Scientist: The target is prefoldin subunit beta, part of a molecular chaperone. The site lies mostly along its helices, and the binder is a 64-residue minibinder.

Target sequence: MDKITEENIQEKINLFQQMQQQAQALTQQTSQIEMSVNEIERTLNEIEDTNDKSTLYRAIGSIMQKVDNVKQLKKELMDEKETLEIRNKSLKGQVENLNVQINEMQSKLTPIVQSLQENKNQDVTQ

Starting binder: PSLSPEERTRRIRQLIILMLRWLDYMERRDRRRGGRGAERRRRSRRRRRERRALLEMLENVQSQ

Backbone model:
Amino acid sequence: MDKITEENIQEKINLFQQMQQQAQALTQQTSQIEMSVNEIERTLNEIEDTNDKSTLYRAIGSIMQKVDNVKQLKKELMDEKETLEIRNKSLKGQVENLNVQINEMQSKLTPIVQSLQENKNQDVTQ
Amino acid sequence: PSLSPEERTRRIRQLIILMLRWLDYMERRDRRRGGRGAERRRRSRRRRRERRALLEMLENVQSQ
């Protein structure tokens, strides 16, 4: 990682691109999980004052099922939310670790790329 | 075996372009996270300076 040479420049390009693609893919996954968590939160807020006497339906695939136990539904939603939050925290850690590694790689590569350009320009003009 | 000057230039250009894409990605991510205004503004200014330096290097590579 500290040296760019003609022999390893393509390897560095491939690694850099792969790491960037992985970071973007994991970031997209965290966004999808956050959307799911936000949906669960909105649902829990909307049913906060609802009791078993209210008519509620939930989607199971393409069908709508009447909810017979609102208290149990609330518990299931809270458990699902917690599970998703734990998974998302792990994914966010992986994203941050990748982001740090990519930033470090870029910081090390930029002056090396500039140095390679300067040496080439000086050699060519003669 | 060493690369031809043209191949080396092409690979350096590719690397600069990937670095520019990464700066743009980090700027978009920073905007979405909505961090503290002063800290976010400082990071954005730093990325803009780094971006300008990379664009200058890219122009130098292409003008050869």

Colleague: The structures and binding effects, however believable, are computed rather than measured. Each variant is compared with the parent sequence, the best design so far, and its substitutions carry forward only if predicted affinity rises.

Scientist: What do Pro1Ser and Met19Leu do to the binder?

Colleague: Predicted affinity is far lower. Binder Pro1 only grazes the target, whereas Met19, in the first helix, rests against target Phe16, Gln106 and Leu109. That makes Met19Leu the likelier cause, but the variant has no reliable modelled placement.

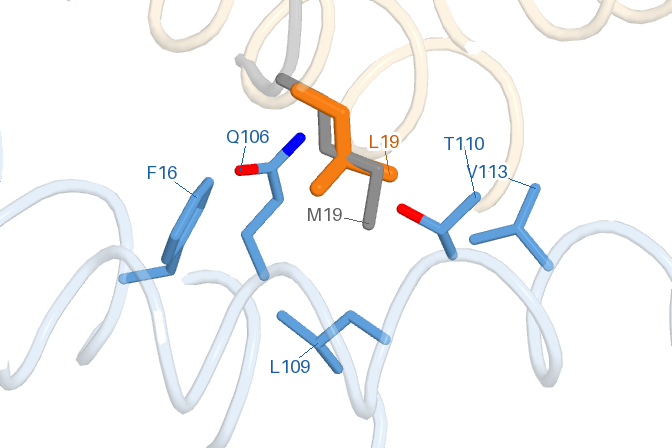
Binder Met19Leu near target Phe16, Gln106 and Leu109, with the old side chain gray, the new one orange and target residues blue. Here and below, any dashes link polar atoms that lie close in one sampled model; some don't hold up in repeat predictions, and the text doesn't count them.

Scientist: And Met19Leu with Met26Phe?

Colleague: Again, predicted affinity is much lower. Binder Met26 originally meets target Asn99, but the new contacts are uncertain. The shared Met19Leu suggests that branched leucine fits this spot less well than flexible methionine.

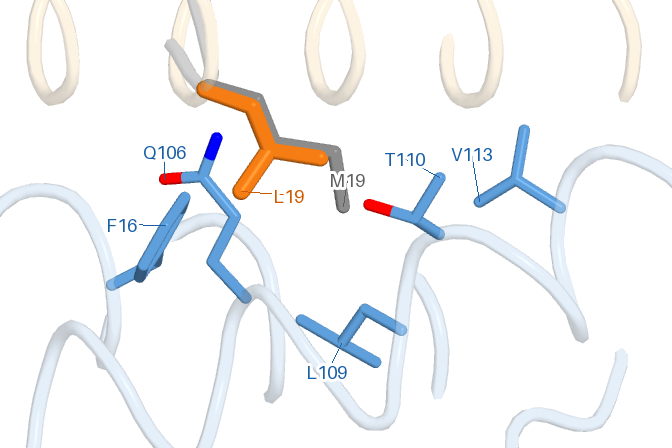
Binder Met19Leu, overlaid on the parent pose, near target Phe16, Gln106 and Leu109.

Scientist: What about Ile16Leu and Gln64Arg?

Colleague: Predicted affinity is essentially unchanged. Either hydrophobic side chain at binder position 16 meets target Val113, and the binder's tail loses only glancing contacts.

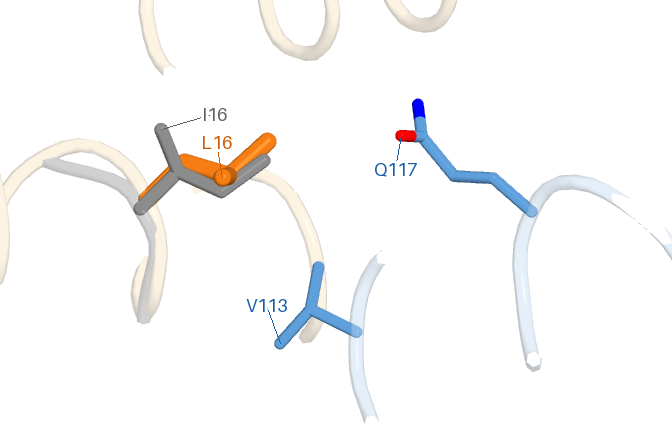
Binder Ile16Leu beside target Val113 and Gln117.

Scientist: Leu15Met, Leu18Phe, Trp22Ile and Leu54Ser together?

Colleague: They lower predicted affinity. The binder sits differently, with position 22 moving from around target Ala23 and Ile102 to Val113, Leu116 and Gln117. No single substitution can be blamed.

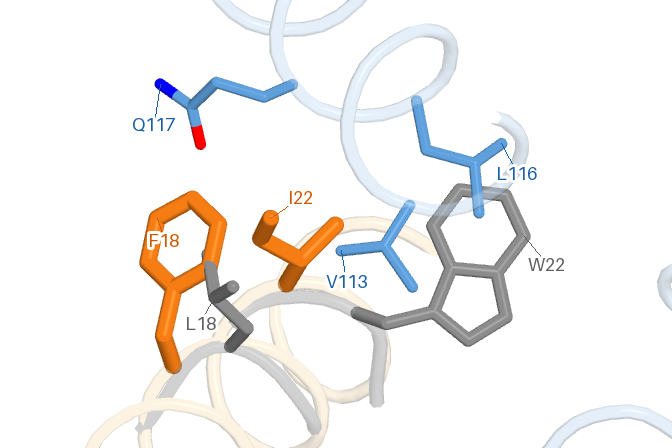
Binder Trp22Ile and Leu18Phe, with binders overlaid, near target Val113, Leu116 and Gln117.

Scientist: How do Met57Gln and Asn60Glu, in the second helix, fare?

Colleague: Predicted affinity stays about level. Binder position 57 gives up its packing against target Gln114 and Gln117 but keeps a backbone hydrogen bond to the latter. Position 60 remains peripheral.

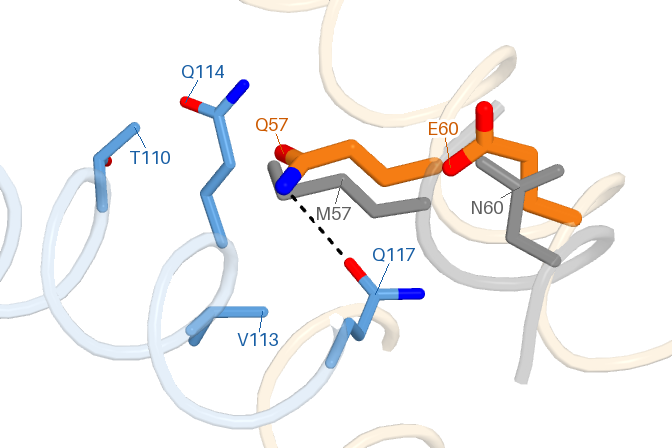
Binder Met57Gln and Asn60Glu near target Gln114 and Gln117.

Scientist: What of Pro1Ser, Arg11Tyr, Leu18Ala and Met19Phe?

Colleague: This variant has lower predicted affinity. In an altered pose, binder Tyr11 reaches target Phe16 and Gln106, while binder Phe19 meets target Ile9, Ile13, Val113 and Leu116. Binder Ala18 makes little contact. Shrinking one side chain and enlarging its neighbour may reshape the binding face.

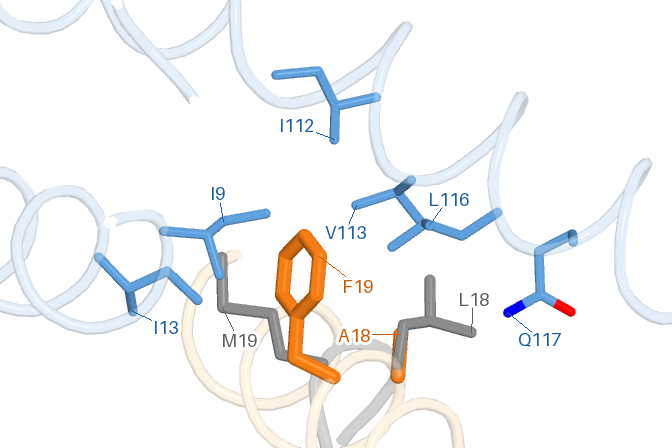
Binder Met19Phe and Leu18Ala, with binders overlaid, near target Ile9, Ile13, Val113 and Leu116.

Scientist: And Pro1His with Trp22Leu?

Colleague: Predicted affinity is lower. Binder Trp22 spans target Gln20, Ala23, Asn99 and Ile102 and hydrogen-bonds to Asn103. Leucine's side chain cannot make that bond, and the repositioned binder puts it against target Ile9, Leu109 and Val113. Perhaps an aliphatic side chain here favors that greasier patch.

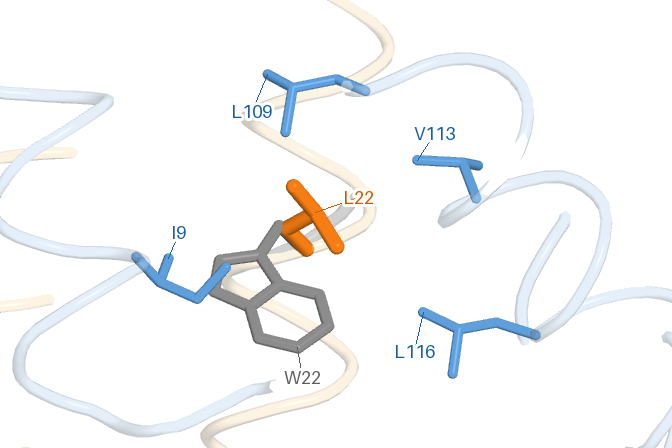
Binder Trp22Leu, with binders overlaid, near target Ile9, Leu109 and Val113.

Scientist: What happens with Ser2Lys and Met57Leu?

Colleague: Predicted affinity hardly moves. Binder Lys2 has no lasting contact, and Leu57 still meets target Gln114 while losing Gln117. Position 57 appears tolerant.

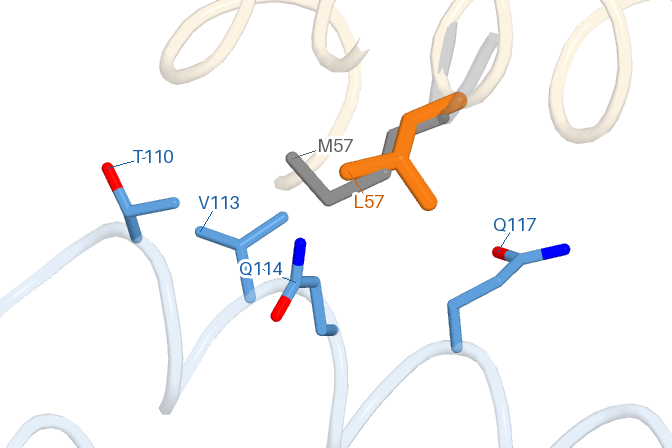
Binder Met57Leu beside target Gln114 and Gln117.

Scientist: Met19Asn with Leu54Val?

Colleague: Predicted affinity is far lower. Binder Asn19 hydrogen-bonds to target Gln106 but no longer reaches Phe16, and binder Leu15 loses target Val113. Binder Leu54 has little contact to lose, so a short, polar residue in a hydrophobic spot is the likelier explanation.

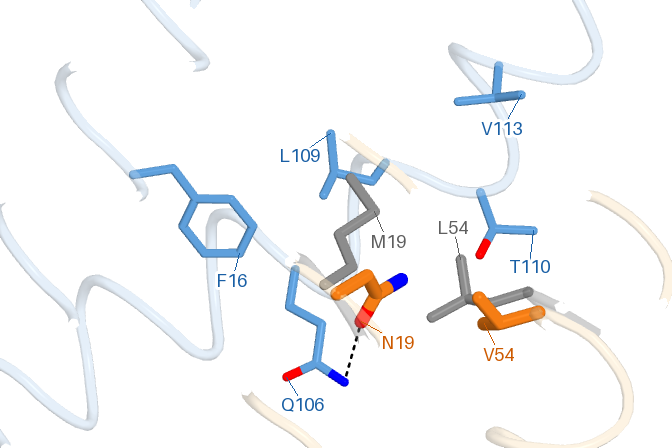
Binder Met19Asn and Leu54Val near target Phe16, Gln106 and Leu109.

Scientist: How about Ser2His and Leu18Ser?

Colleague: The pair lowers predicted affinity. Binder Ser18 still touches target Phe16 and trades packing against Gln17 for a hydrogen bond. Binder Arg11 also loses target Ile13, while position 2 loses only a faint contact. The new bond probably cannot replace leucine's nonpolar bulk.

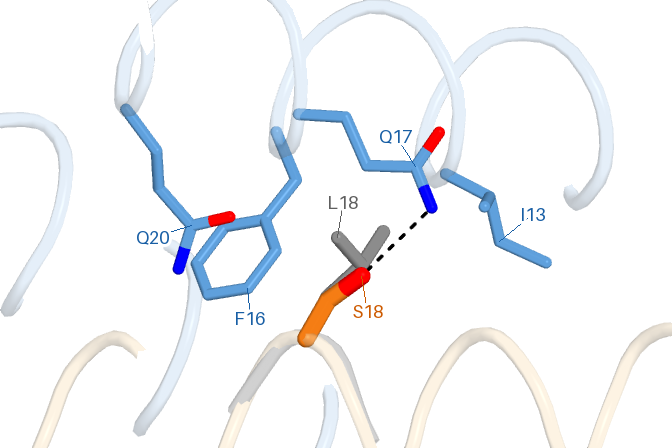
Binder Leu18Ser among target Ile13, Phe16, Gln17 and Gln20.

Scientist: Ser2Tyr, Ile12Leu, Met19Asn and Met57His?

Colleague: Predicted affinity is much lower. Binder Ile12 normally lies against target Leu116, but no dependable pose shows what replaces that contact. Met19Asn is again a suspect, though not isolated.

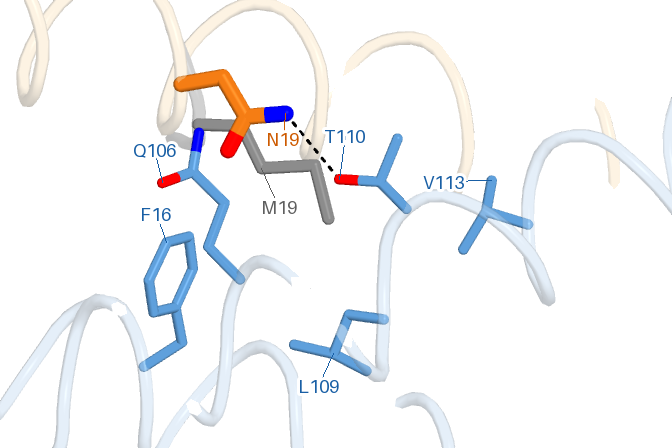
Binder Met19Asn near target Phe16, Gln106 and Leu109.

Scientist: What about Arg11Leu, Leu18Ala, Met19Phe and Met57Arg?

Colleague: These also give far lower predicted affinity. All four original residues contact the target, and the variant cannot be placed with confidence, so contacts do not reveal which loss matters.

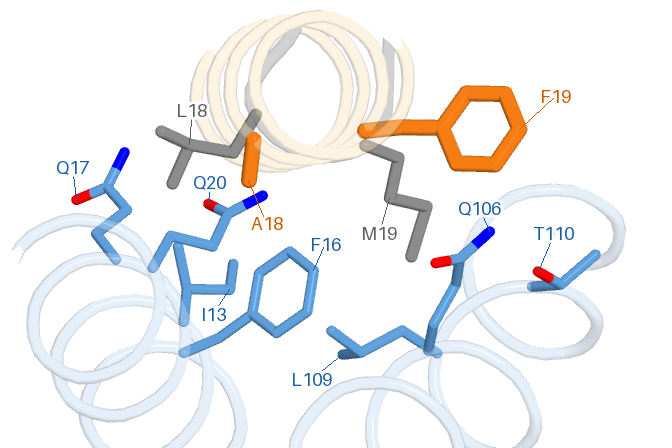
Binder Met19Phe and Leu18Ala near target Phe16, Gln17, Gln106 and Leu109.

Scientist: And Ser2Ala, Gln14Leu, Leu18Ser and Met19Leu?

Colleague: Predicted affinity is sharply lower. In the parent sequence, binder Gln14 meets target Ile13, and binder Leu18 and Met19 share target Phe16. Disturbing that pair may be costly, although the new arrangement is unresolved.

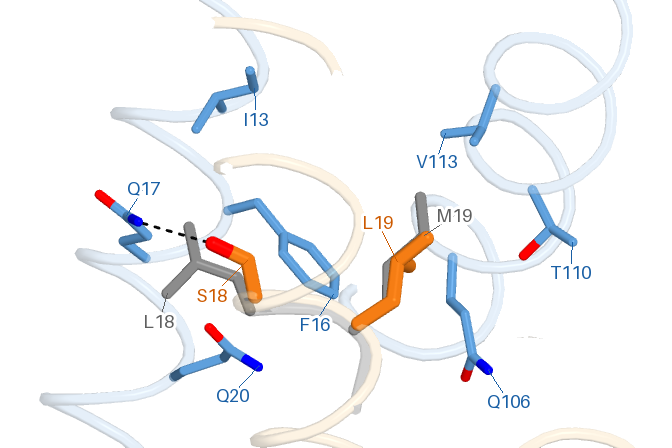
Binder Met19Leu and Leu18Ser near target Phe16, Gln17 and Gln106.

Scientist: What do Thr9Arg, Leu15Ile, Met19Leu and Trp22Ala give?

Colleague: About the same predicted affinity, so the parent sequence stays. Binder position 9 loses its hydrogen bond to target Lys120, and the pose changes. Binder Ile15 now lies by target Phe16 and Ile102, binder Leu19 by target Ile13, Phe16 and Leu109, and binder Ala22 by target Ile9. Leucine at 19 thus seems tolerable in another arrangement.

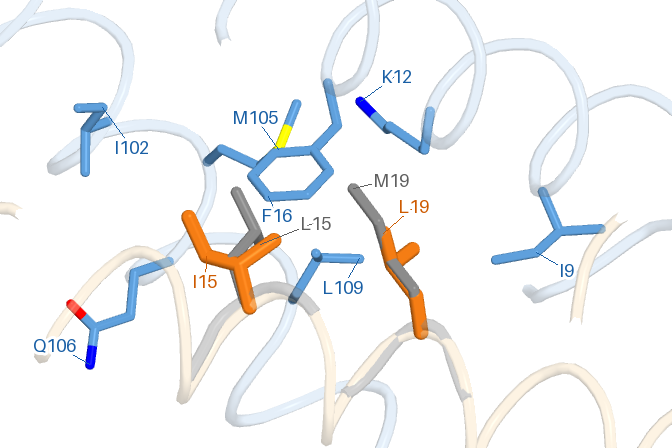
Binder Leu15Ile and Met19Leu, with binders overlaid, near target Phe16, Ile102 and Leu109.

Scientist: How about Ser2Thr, Trp22Ala, Met26Phe and Arg29Tyr?

Colleague: Predicted affinity is higher, and this becomes the parent sequence. Binder Ala22 touches target Phe16, while binder Phe26 covers target Asn99, Ile102 and Asn103, formerly the tryptophan's partners. Binder Tyr29 replaces a salt bridge to target Glu96 with a hydrogen bond and rests on Val95. Binder Tyr25 gains target Ala23 and Asn99, and binder Met19 gains target Thr110, though binder Met57 loses its hydrogen bond. Thr2 stays at the binder's fringe. Alanine may make room for the nearby rings, but the gain belongs to the whole set.

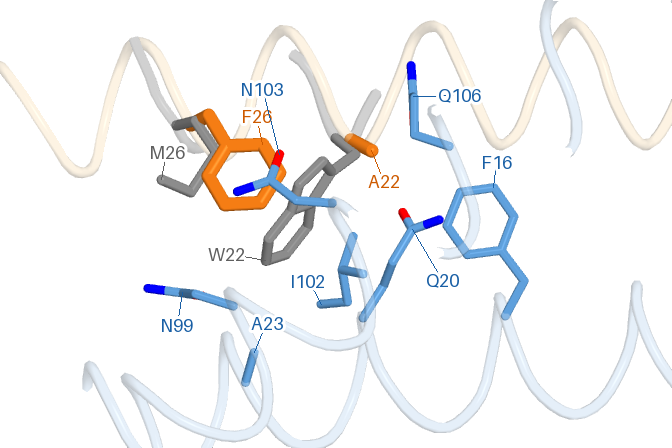
Binder Trp22Ala and Met26Phe near target Phe16, Asn99, Ile102 and Asn103.

Scientist: And Arg11Tyr with Leu15Ile on that parent sequence?

Colleague: Predicted affinity is higher again, and both are kept. Binder Tyr11 preserves arginine's contacts with target Ile9, Gln10 and Ile13, including the hydrogen bond to Gln10. Binder Ile15 adds target Val113, and binder Arg8 gains target Leu116. Fuller hydrophobic packing may explain it. Each substitution appears earlier without a gain, so context seems to matter.

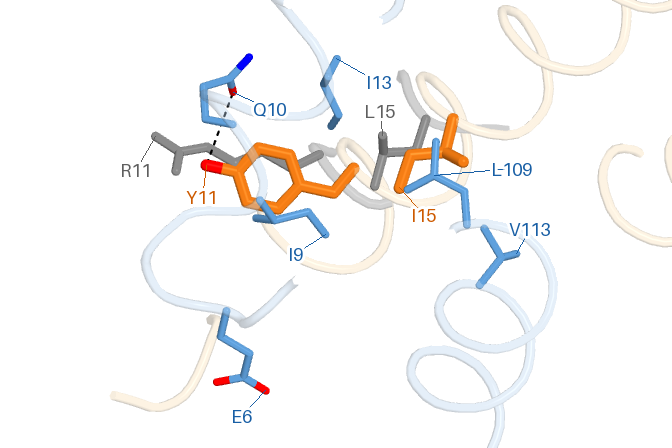
Binder Leu15Ile and Arg11Tyr near target Ile9, Gln10, Ile13 and Val113.

Scientist: Which design is best overall?

Colleague: That one, with far higher predicted affinity than the start and a confidently modelled interface. It carries Ser2Thr, Arg11Tyr, Leu15Ile, Trp22Ala, Met26Phe and Arg29Tyr.

Final binder: PTLSPEERTRYIRQIIILMLRALDYFERYDRRRGGRGAERRRRSRRRRRERRALLEMLENVQSQ

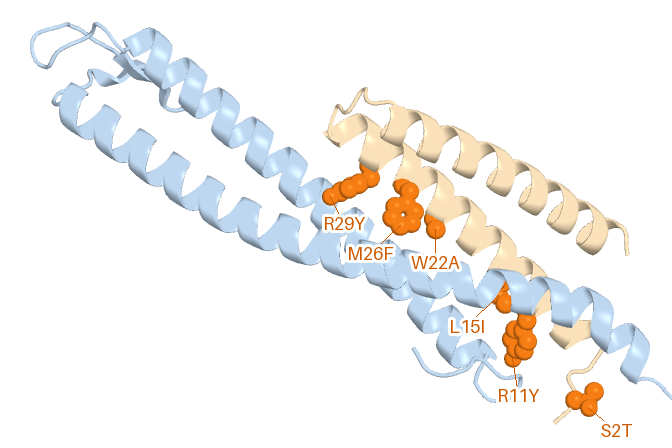
The final complex, with the target pale blue, the binder pale orange and side chains differing from the start as orange spheres.

Scientist: So what does this target want from a binder?

Colleague: The predictions favor a hydrophobic face on the binder's first helix. Tyr11, Ile12, Ile15 and Ile16 cover the patch formed by target Ile9, Ile13, Leu109, Val113 and Leu116. In the middle, they favor binder Leu18 against target Phe16 and flexible binder Met19 against target Gln106, Leu109 and Thr110. Further along, they favor small binder Ala22 combined with aromatic Tyr25, Phe26 and Tyr29, which cover target Ala23, Val95, Asn99 and Ile102. Positively charged binder Arg32 and Arg33 pair with target Glu34 and Glu96.

The binder's ends and position 57 appear permissive. The predictions argue against small or polar residues at binder position 18, leucine or isoleucine at 22, and replacing Met19, even with a residue that offers a hydrogen bond.